Nanobody variants against a DUF6673 domain-containing protein

The target was a DUF6673 domain-containing protein, and the sequence used may represent a single domain of it. The site was a mostly helical surface of hydrophobic side chains mixed with polar and charged ones.

Target sequence: MQVNFDTLNFDATDADTLQKYLDAMQIVSEKANRLDKDAPQPKQYQYLCETVKTCFDDIFGAGTGEKICGANNSLRACTNALRELVEEYNHQMSEQKRANEALIAEMETGKAVDTE

Starting nanobody (VHH) sequence: QVQLQESGGGLVQPGGSLRLSCAASLFYFEFDNMYWVRQAPEKGLEWVSTINWIGDKPYYKDSVKGRFTVSRDNAKNTLYLQMNSLKPEDAAQYYCAKGKWLFSFSPPSLDDIAYRGQGTQVTVSS

The two are predicted to dock like this:
């Protein structure tokens, strides 16, 4: 993977981290939809790469976008980093849902769940 | 100038299978939610399936769930629709379509379609 989420301490079940993630995703969507499709392609790449790097900076702190995506404006690297972020978010949400369902199932059989 | 080119339609018997492809160019395919819609003669446009830009969340019209599978290959800029257990009511012109919004997380809506291709005909003989 291009992004190391353990090093970044990305925990989408933490309320502050989740809020930063959701806010950053909204900004990515809004900025991408302001892309000037009549601009030369290199300018479009620069704009989209800056949008993605800002997303990482907003969630994880200044400089994170450049560290993960590189100092250049590689659309491939930036797109792959954003995809990995969303996949990790979806993975963590799915894990939390399965944990909640297992807890509910154990409560329904009369078993107390000791998760400590 | 978005370009969407569907292929893979044809004539099949009921219960048969077809795989539709849609070659995409001149837009950022890997950032757009993609749609399959269809239209039978003298009918309105009907939503069939959507896949998000990542490719991990497919959506289906209830009548095709379990029979149709949407997928995408972002490296090849190609959208697919695998259609199994085809029924006469599936006969239609099938269109590949791109959404309006880059990186969208919204549930699928026909109001979010910006462009569609020329279509490919699916005919189910009975």

Residues are numbered sequentially along each chain, with no antibody scheme. The site drew on two stretches of the target, M25 to V52 and L75 to N90, and the nanobody met it with all three binding loops, CDR1, CDR2 and CDR3. Nothing was measured: the structures were predicted, and each effect on binding reflects a model's assessment of the interface. Every step mutated the best design so far and was compared with it.

Step 1 made F31I in CDR1, where the phenylalanine lay against target L48, L75 and T79. Predicted binding was improved, and the mutation was carried forward. I31 kept only the T79 contact. Elsewhere, binder F103 gained a backbone hydrogen bond to target S29, and binder W53 left target V86. The smaller side chain may have let the neighbouring loops settle more favorably.

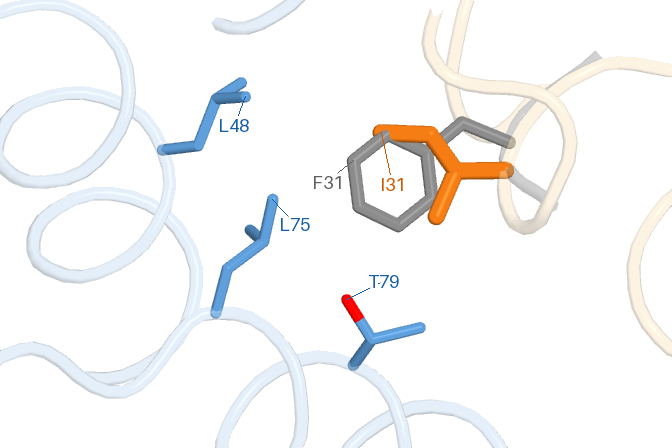
F31I is shown with target L48, L75 and T79, with the old side chain gray, the new one orange and target residues blue. In every panel, a dashed line is a polar contact in that particular model; the text follows the consensus of the predictions, so the two can differ.

Step 2 was W53M+W101L. W53 in CDR2 rested on target L82 and R83, and W101 in CDR3 on target N33. The pair ranked far worse and was dropped. The nanobody could no longer be placed reliably on the target. Losing broad aromatic surface is a plausible cause, though this step could not separate the two mutations.

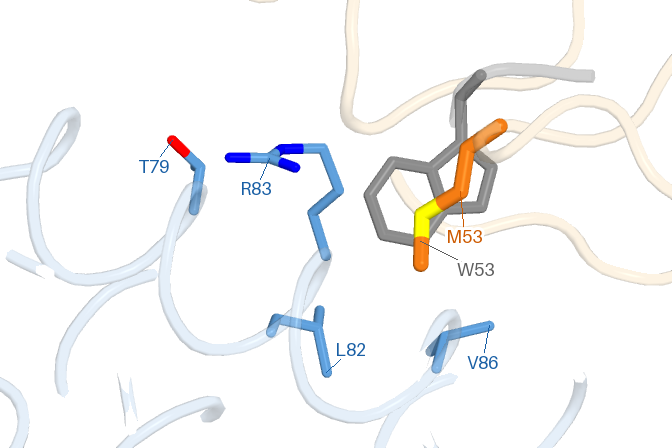
W53M is shown with target T79, L82, R83 and V86.

Step 3 introduced F103D in CDR3. The ring sat among target V28, A32, V52 and L82, with its backbone bonded to S29. This was predicted to diminish binding greatly, so F103 stayed. No dependable binding arrangement emerged, probably because aspartate both vacated a hydrophobic hollow and brought a charge that is costly to bury.

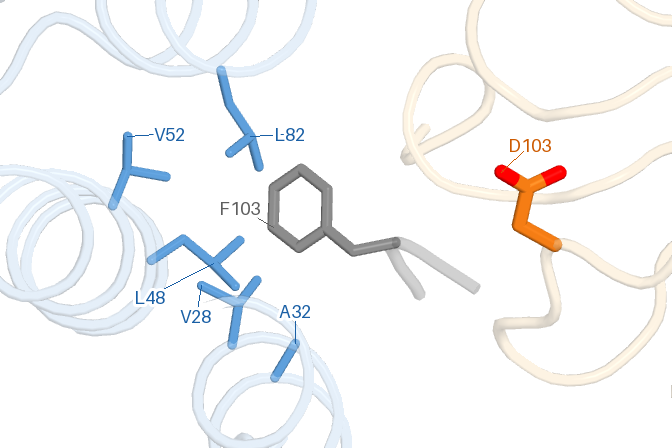
F103D is laid onto the earlier design's pose among target V28, A32, L48, V52 and L82.

Step 4 tried F103M, replacing the same ring between target V28, A32, V52 and L82. Predicted binding was sharply reduced, and the variant was set aside. Its placement was uncertain. Since methionine is nonpolar, hydrophobicity alone seemed insufficient here, and the size and rigid shape of the ring likely mattered.

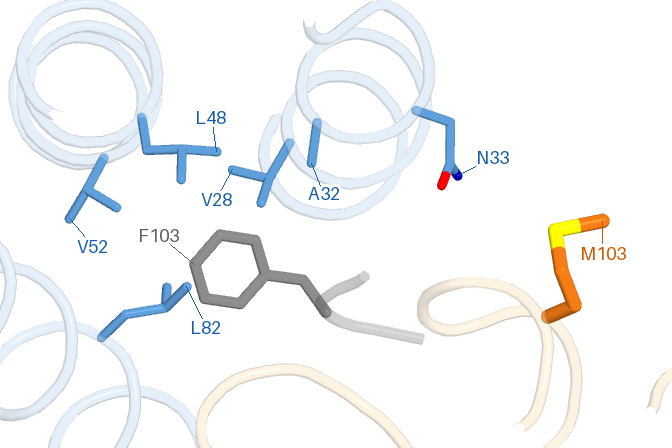
F103M is overlaid on the earlier pose with target V28, A32, N33, L48, V52 and L82.

Step 5 combined D56N+W101L. D56 in CDR2 hydrogen-bonded to target N90, while W101 leaned on target N33. The variant ranked worse and was not kept. N56 only grazed target E87 and N90, L101 still touched N33, and binder F103 lost its backbone bond to target S29. The missing hydrogen bonds could explain the decline. As W101L was shared with step 2, the larger loss there probably owed much to W53M.

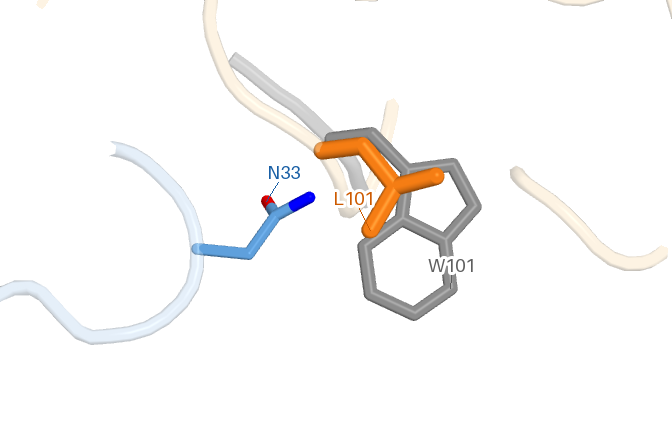
W101L is shown beside target N33.

Step 6 made Y28S+K57L. Y28 in CDR1 contacted target L35, Y45, L48 and L75 and hydrogen-bonded to Q44, whereas K57 in CDR2 just brushed target N90. The combination was predicted to be very damaging and was discarded. The modelled complex was too uncertain to read. Serine could cover little of the tyrosine's hydrophobic patch, making it the likelier cause, although K57L may have contributed.

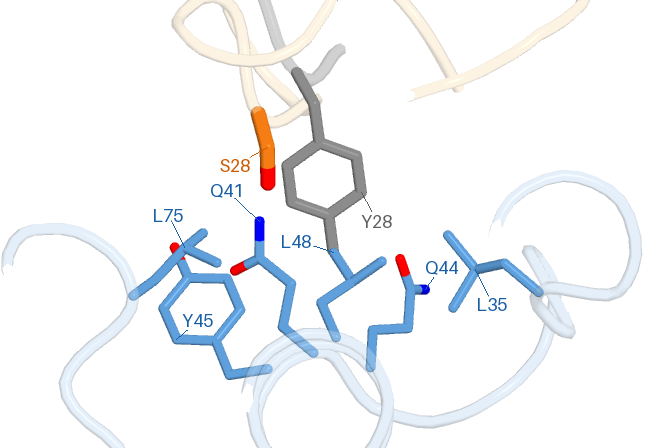
Y28S is shown with target L35, Q41, Q44, Y45, L48 and L75.

Step 7 changed adjacent CDR3 residues with L102I+F103H. L102 touched target A32 and made a backbone hydrogen bond to N33, while F103 occupied the hollow lined by target V28, A32, V52 and L82. This ranked far worse, and neither mutation was retained. No reliable pose was found. Histidine's smaller, polar ring likely suited the hollow poorly, in keeping with steps 3 and 4, but the isoleucine's share was unknown.

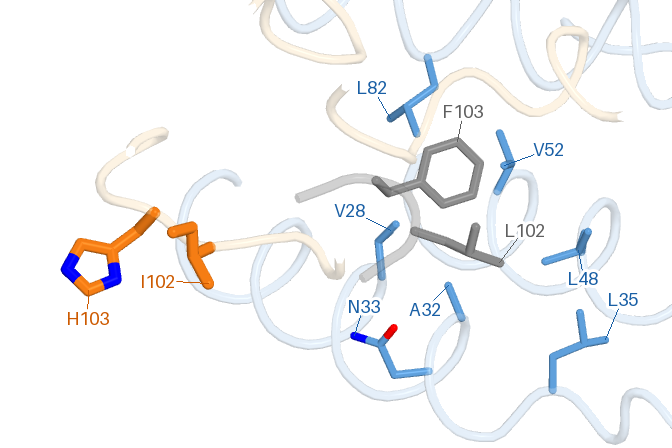
L102I+F103H is laid onto the earlier pose near target V28, A32, N33, V52 and L82.

Step 8 tested I54L+D56R in CDR2. I54 lay across target R83, V86 and E87, and D56 bonded to target N90. Predicted binding was greatly reduced, and the pair was rejected. With no trustworthy pose, contacts offered no explanation. Altered branching at binder position 54, or a much longer side chain of opposite charge at 56, may have spoiled the fit along this helix.

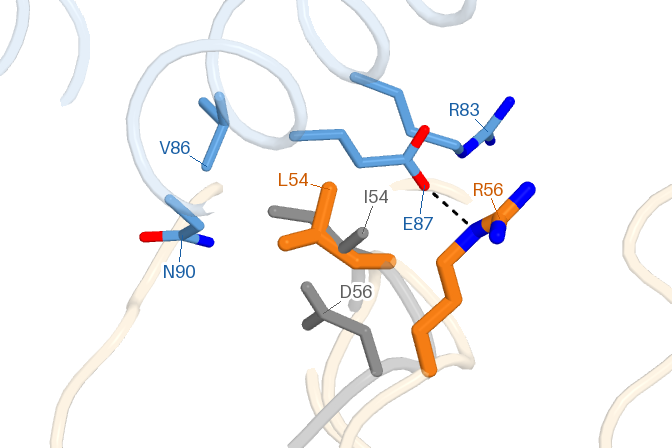
I54L+D56R is shown with target R83, V86, E87 and N90.

Step 9 added a hydroxyl through F105Y, on a CDR3 ring that rested against target M25 and V86. The mutation was predicted to diminish binding and was left behind. Y105 merely skimmed target V86 and N90. Binder L102 gained contact with target L48, but binder I54 left target E87, and the CDR3 backbone bonds to target N33 and S29 disappeared. The hydroxyl probably fitted this nonpolar spot poorly and displaced the loop.

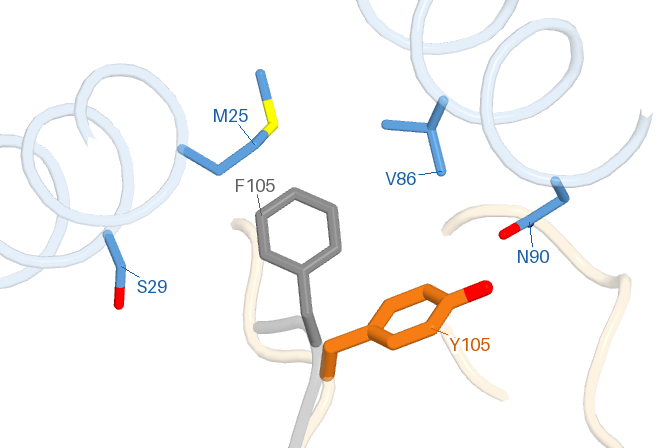
F105Y is shown with target M25, S29, V86 and N90.

Step 10 made L102P in CDR3, where leucine contacted target A32 and bonded through its backbone to N33. It was predicted to boost binding greatly and joined F31I in the best design so far. P102 settled against target L35 and L48, which binder Y28 gave up along with its bond to target Q44. Target K37 gained a backbone hydrogen bond with binder K100 and a contact with binder W101, and binder W53 reached target T79. Proline restricts the backbone, so it may have held CDR3 in a shape that matched this surface.

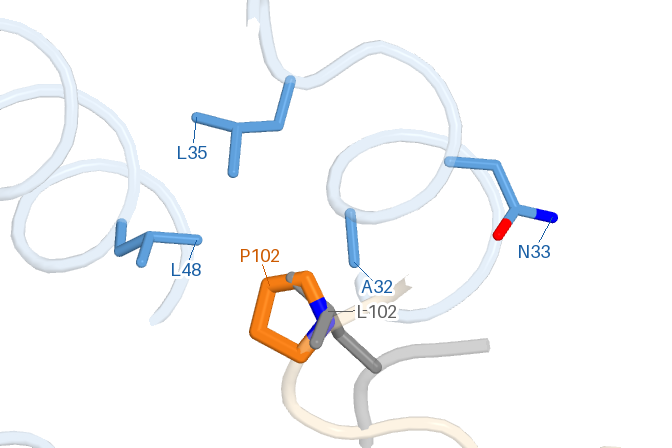
L102P is shown with target A32, N33, L35 and L48.

Step 11 was F105K, replacing the ring that met target M25 and V86. The variant ranked far worse, and F105 remained. The nanobody shifted on the target, K105 made only glancing contact with target N33, and binder K100 lost its bond to target K37. A charged, flexible side chain presumably could not anchor the loop on that hydrophobic patch.

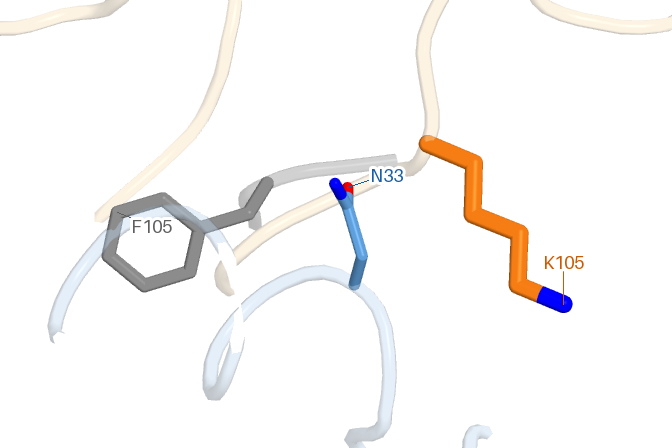
F105K is shown near target N33, with the old binder laid onto the new pose.

Step 12 introduced W53R in CDR2, where tryptophan now covered target T79, L82 and R83. This was predicted to be severely damaging and was not adopted. The complex had no convincing arrangement. Arginine likely sacrificed the broad nonpolar face while putting a positive charge beside target R83.

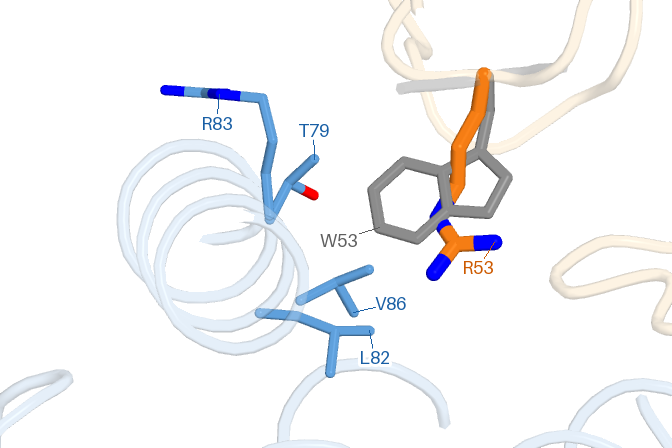
W53R is overlaid on the earlier pose with target T79, L82, R83 and V86.

Step 13 paired D32Y+W101N. D32 in CDR1 had no consistent target contact, and W101 lay against target N33 and K37. The pair was predicted to be advantageous, and both mutations were carried forward. N101 stayed against target N33 and hydrogen-bonded to both N33 and K37. Y32 lightly touched target L35, and binder E30 gained contact with target T79. An amide plausibly suited these polar partners better than a bulky ring, but neither mutation was tested alone.

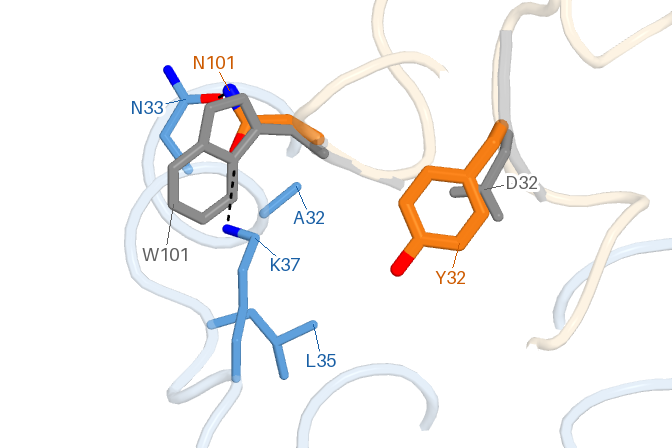
D32Y+W101N is shown with target A32, N33, L35 and K37.

Step 14 made I54E+F105I. I54 contacted target R83, V86 and E87, and F105 contacted target M25 and V86. Predicted binding was strongly reduced, so both were dropped. E54 kept R83 and V86 but lost E87, I105 lay against target S29 instead of the ring's partners, and binder F103 lost target T79. Repulsion from target E87 and isoleucine's shorter reach at position 105 could both have contributed.

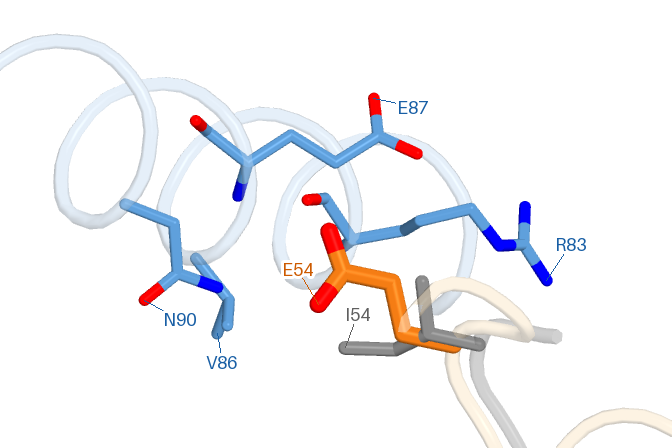
I54E is shown with target R83, V86, E87 and N90.

Step 15 tried Y28V in CDR1, where the tyrosine by now rested only on target L75. It ranked worse, and Y28 was retained. V28 touched target Y45 as well as L75, while binder P102 lost target A32. The valine's own contacts did not explain the decline, though the larger ring may have helped position CDR3.

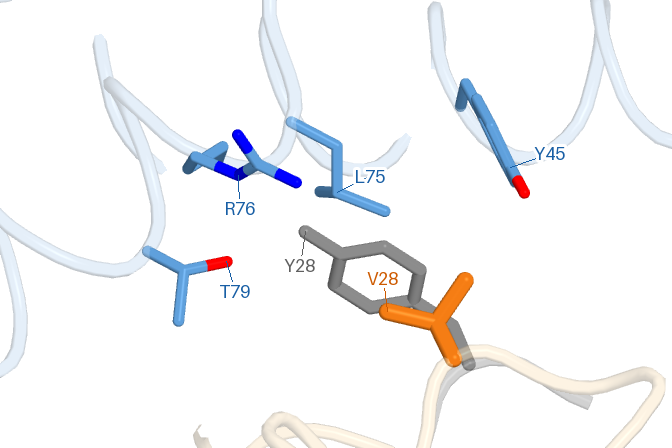
Y28V is shown with target Y45, L75, R76 and T79.

Step 16 combined I54L+F105I, replacing the isoleucine on target R83, V86 and E87 and the ring on target M25 and V86. The pair was predicted to diminish binding greatly and was discarded. L54 held R83 and V86 without E87, and I105 again moved to target S29. A similar loss to step 14, with no added charge, pointed toward the shared F105I, although both replacements at position 54 may also have been costly.

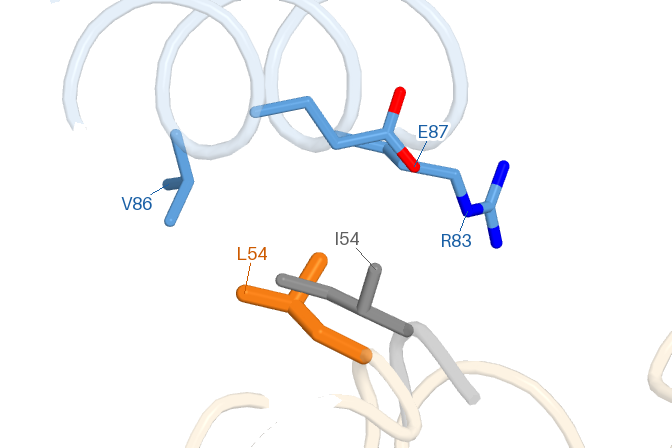
I54L is shown with target R83, V86 and E87.

Step 17 was E30L+F103L. E30 in CDR1 touched target T79, and F103 now sat among target L48, V52, T79 and L82. The variant ranked far worse and was not kept. L30 had no lasting target contact, and L103 reached only target V28 and L82. Binder P102 lost target A32, although binder D56 regained its bond to target N90. Incomplete filling of the hollow would agree with the other replacements of F103, but E30L may have added to the loss.

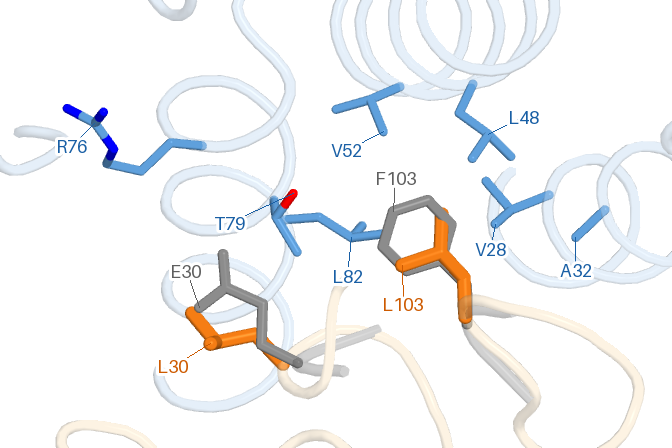
E30L+F103L is shown with target V28, A32, L48, V52, R76, T79 and L82.

The best design overall came from step 13 and carried F31I+D32Y+W101N+L102P. It ranked far better than the start, and its interface was predicted with confidence.

Final sequence: QVQLQESGGGLVQPGGSLRLSCAASLFYFEIYNMYWVRQAPEKGLEWVSTINWIGDKPYYKDSVKGRFTVSRDNAKNTLYLQMNSLKPEDAAQYYCAKGKNPFSFSPPSLDDIAYRGQGTQVTVSS

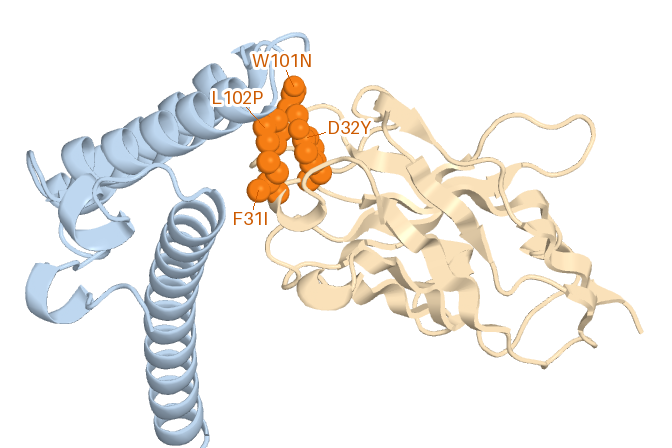
The final complex is shown with the target pale blue, the nanobody pale orange and side chains that differ from the start as orange spheres.

Against this target, the predictions favored a binder with large aromatic anchors: F103 among target L48, V52, T79 and L82, F105 on target M25 and V86, and W53 across target T79, L82 and R83. They also favored proline at binder position 102 against target L35 and L48, isoleucine over phenylalanine at 31 beside target T79, and tyrosine over valine at 28 on target L75. Support was less direct, coming only from paired mutations, for keeping binder I54 and D56 and for a hydrogen-bonding asparagine at 101, facing target N33 and K37, together with binder Y32.

The predictions argued most clearly against putting charge at binder positions 53, 103 or 105. Even conservative changes such as F103M and F105Y were disfavored, suggesting that the target's hydrophobic patches call for a close match in shape as well as nonpolar chemistry.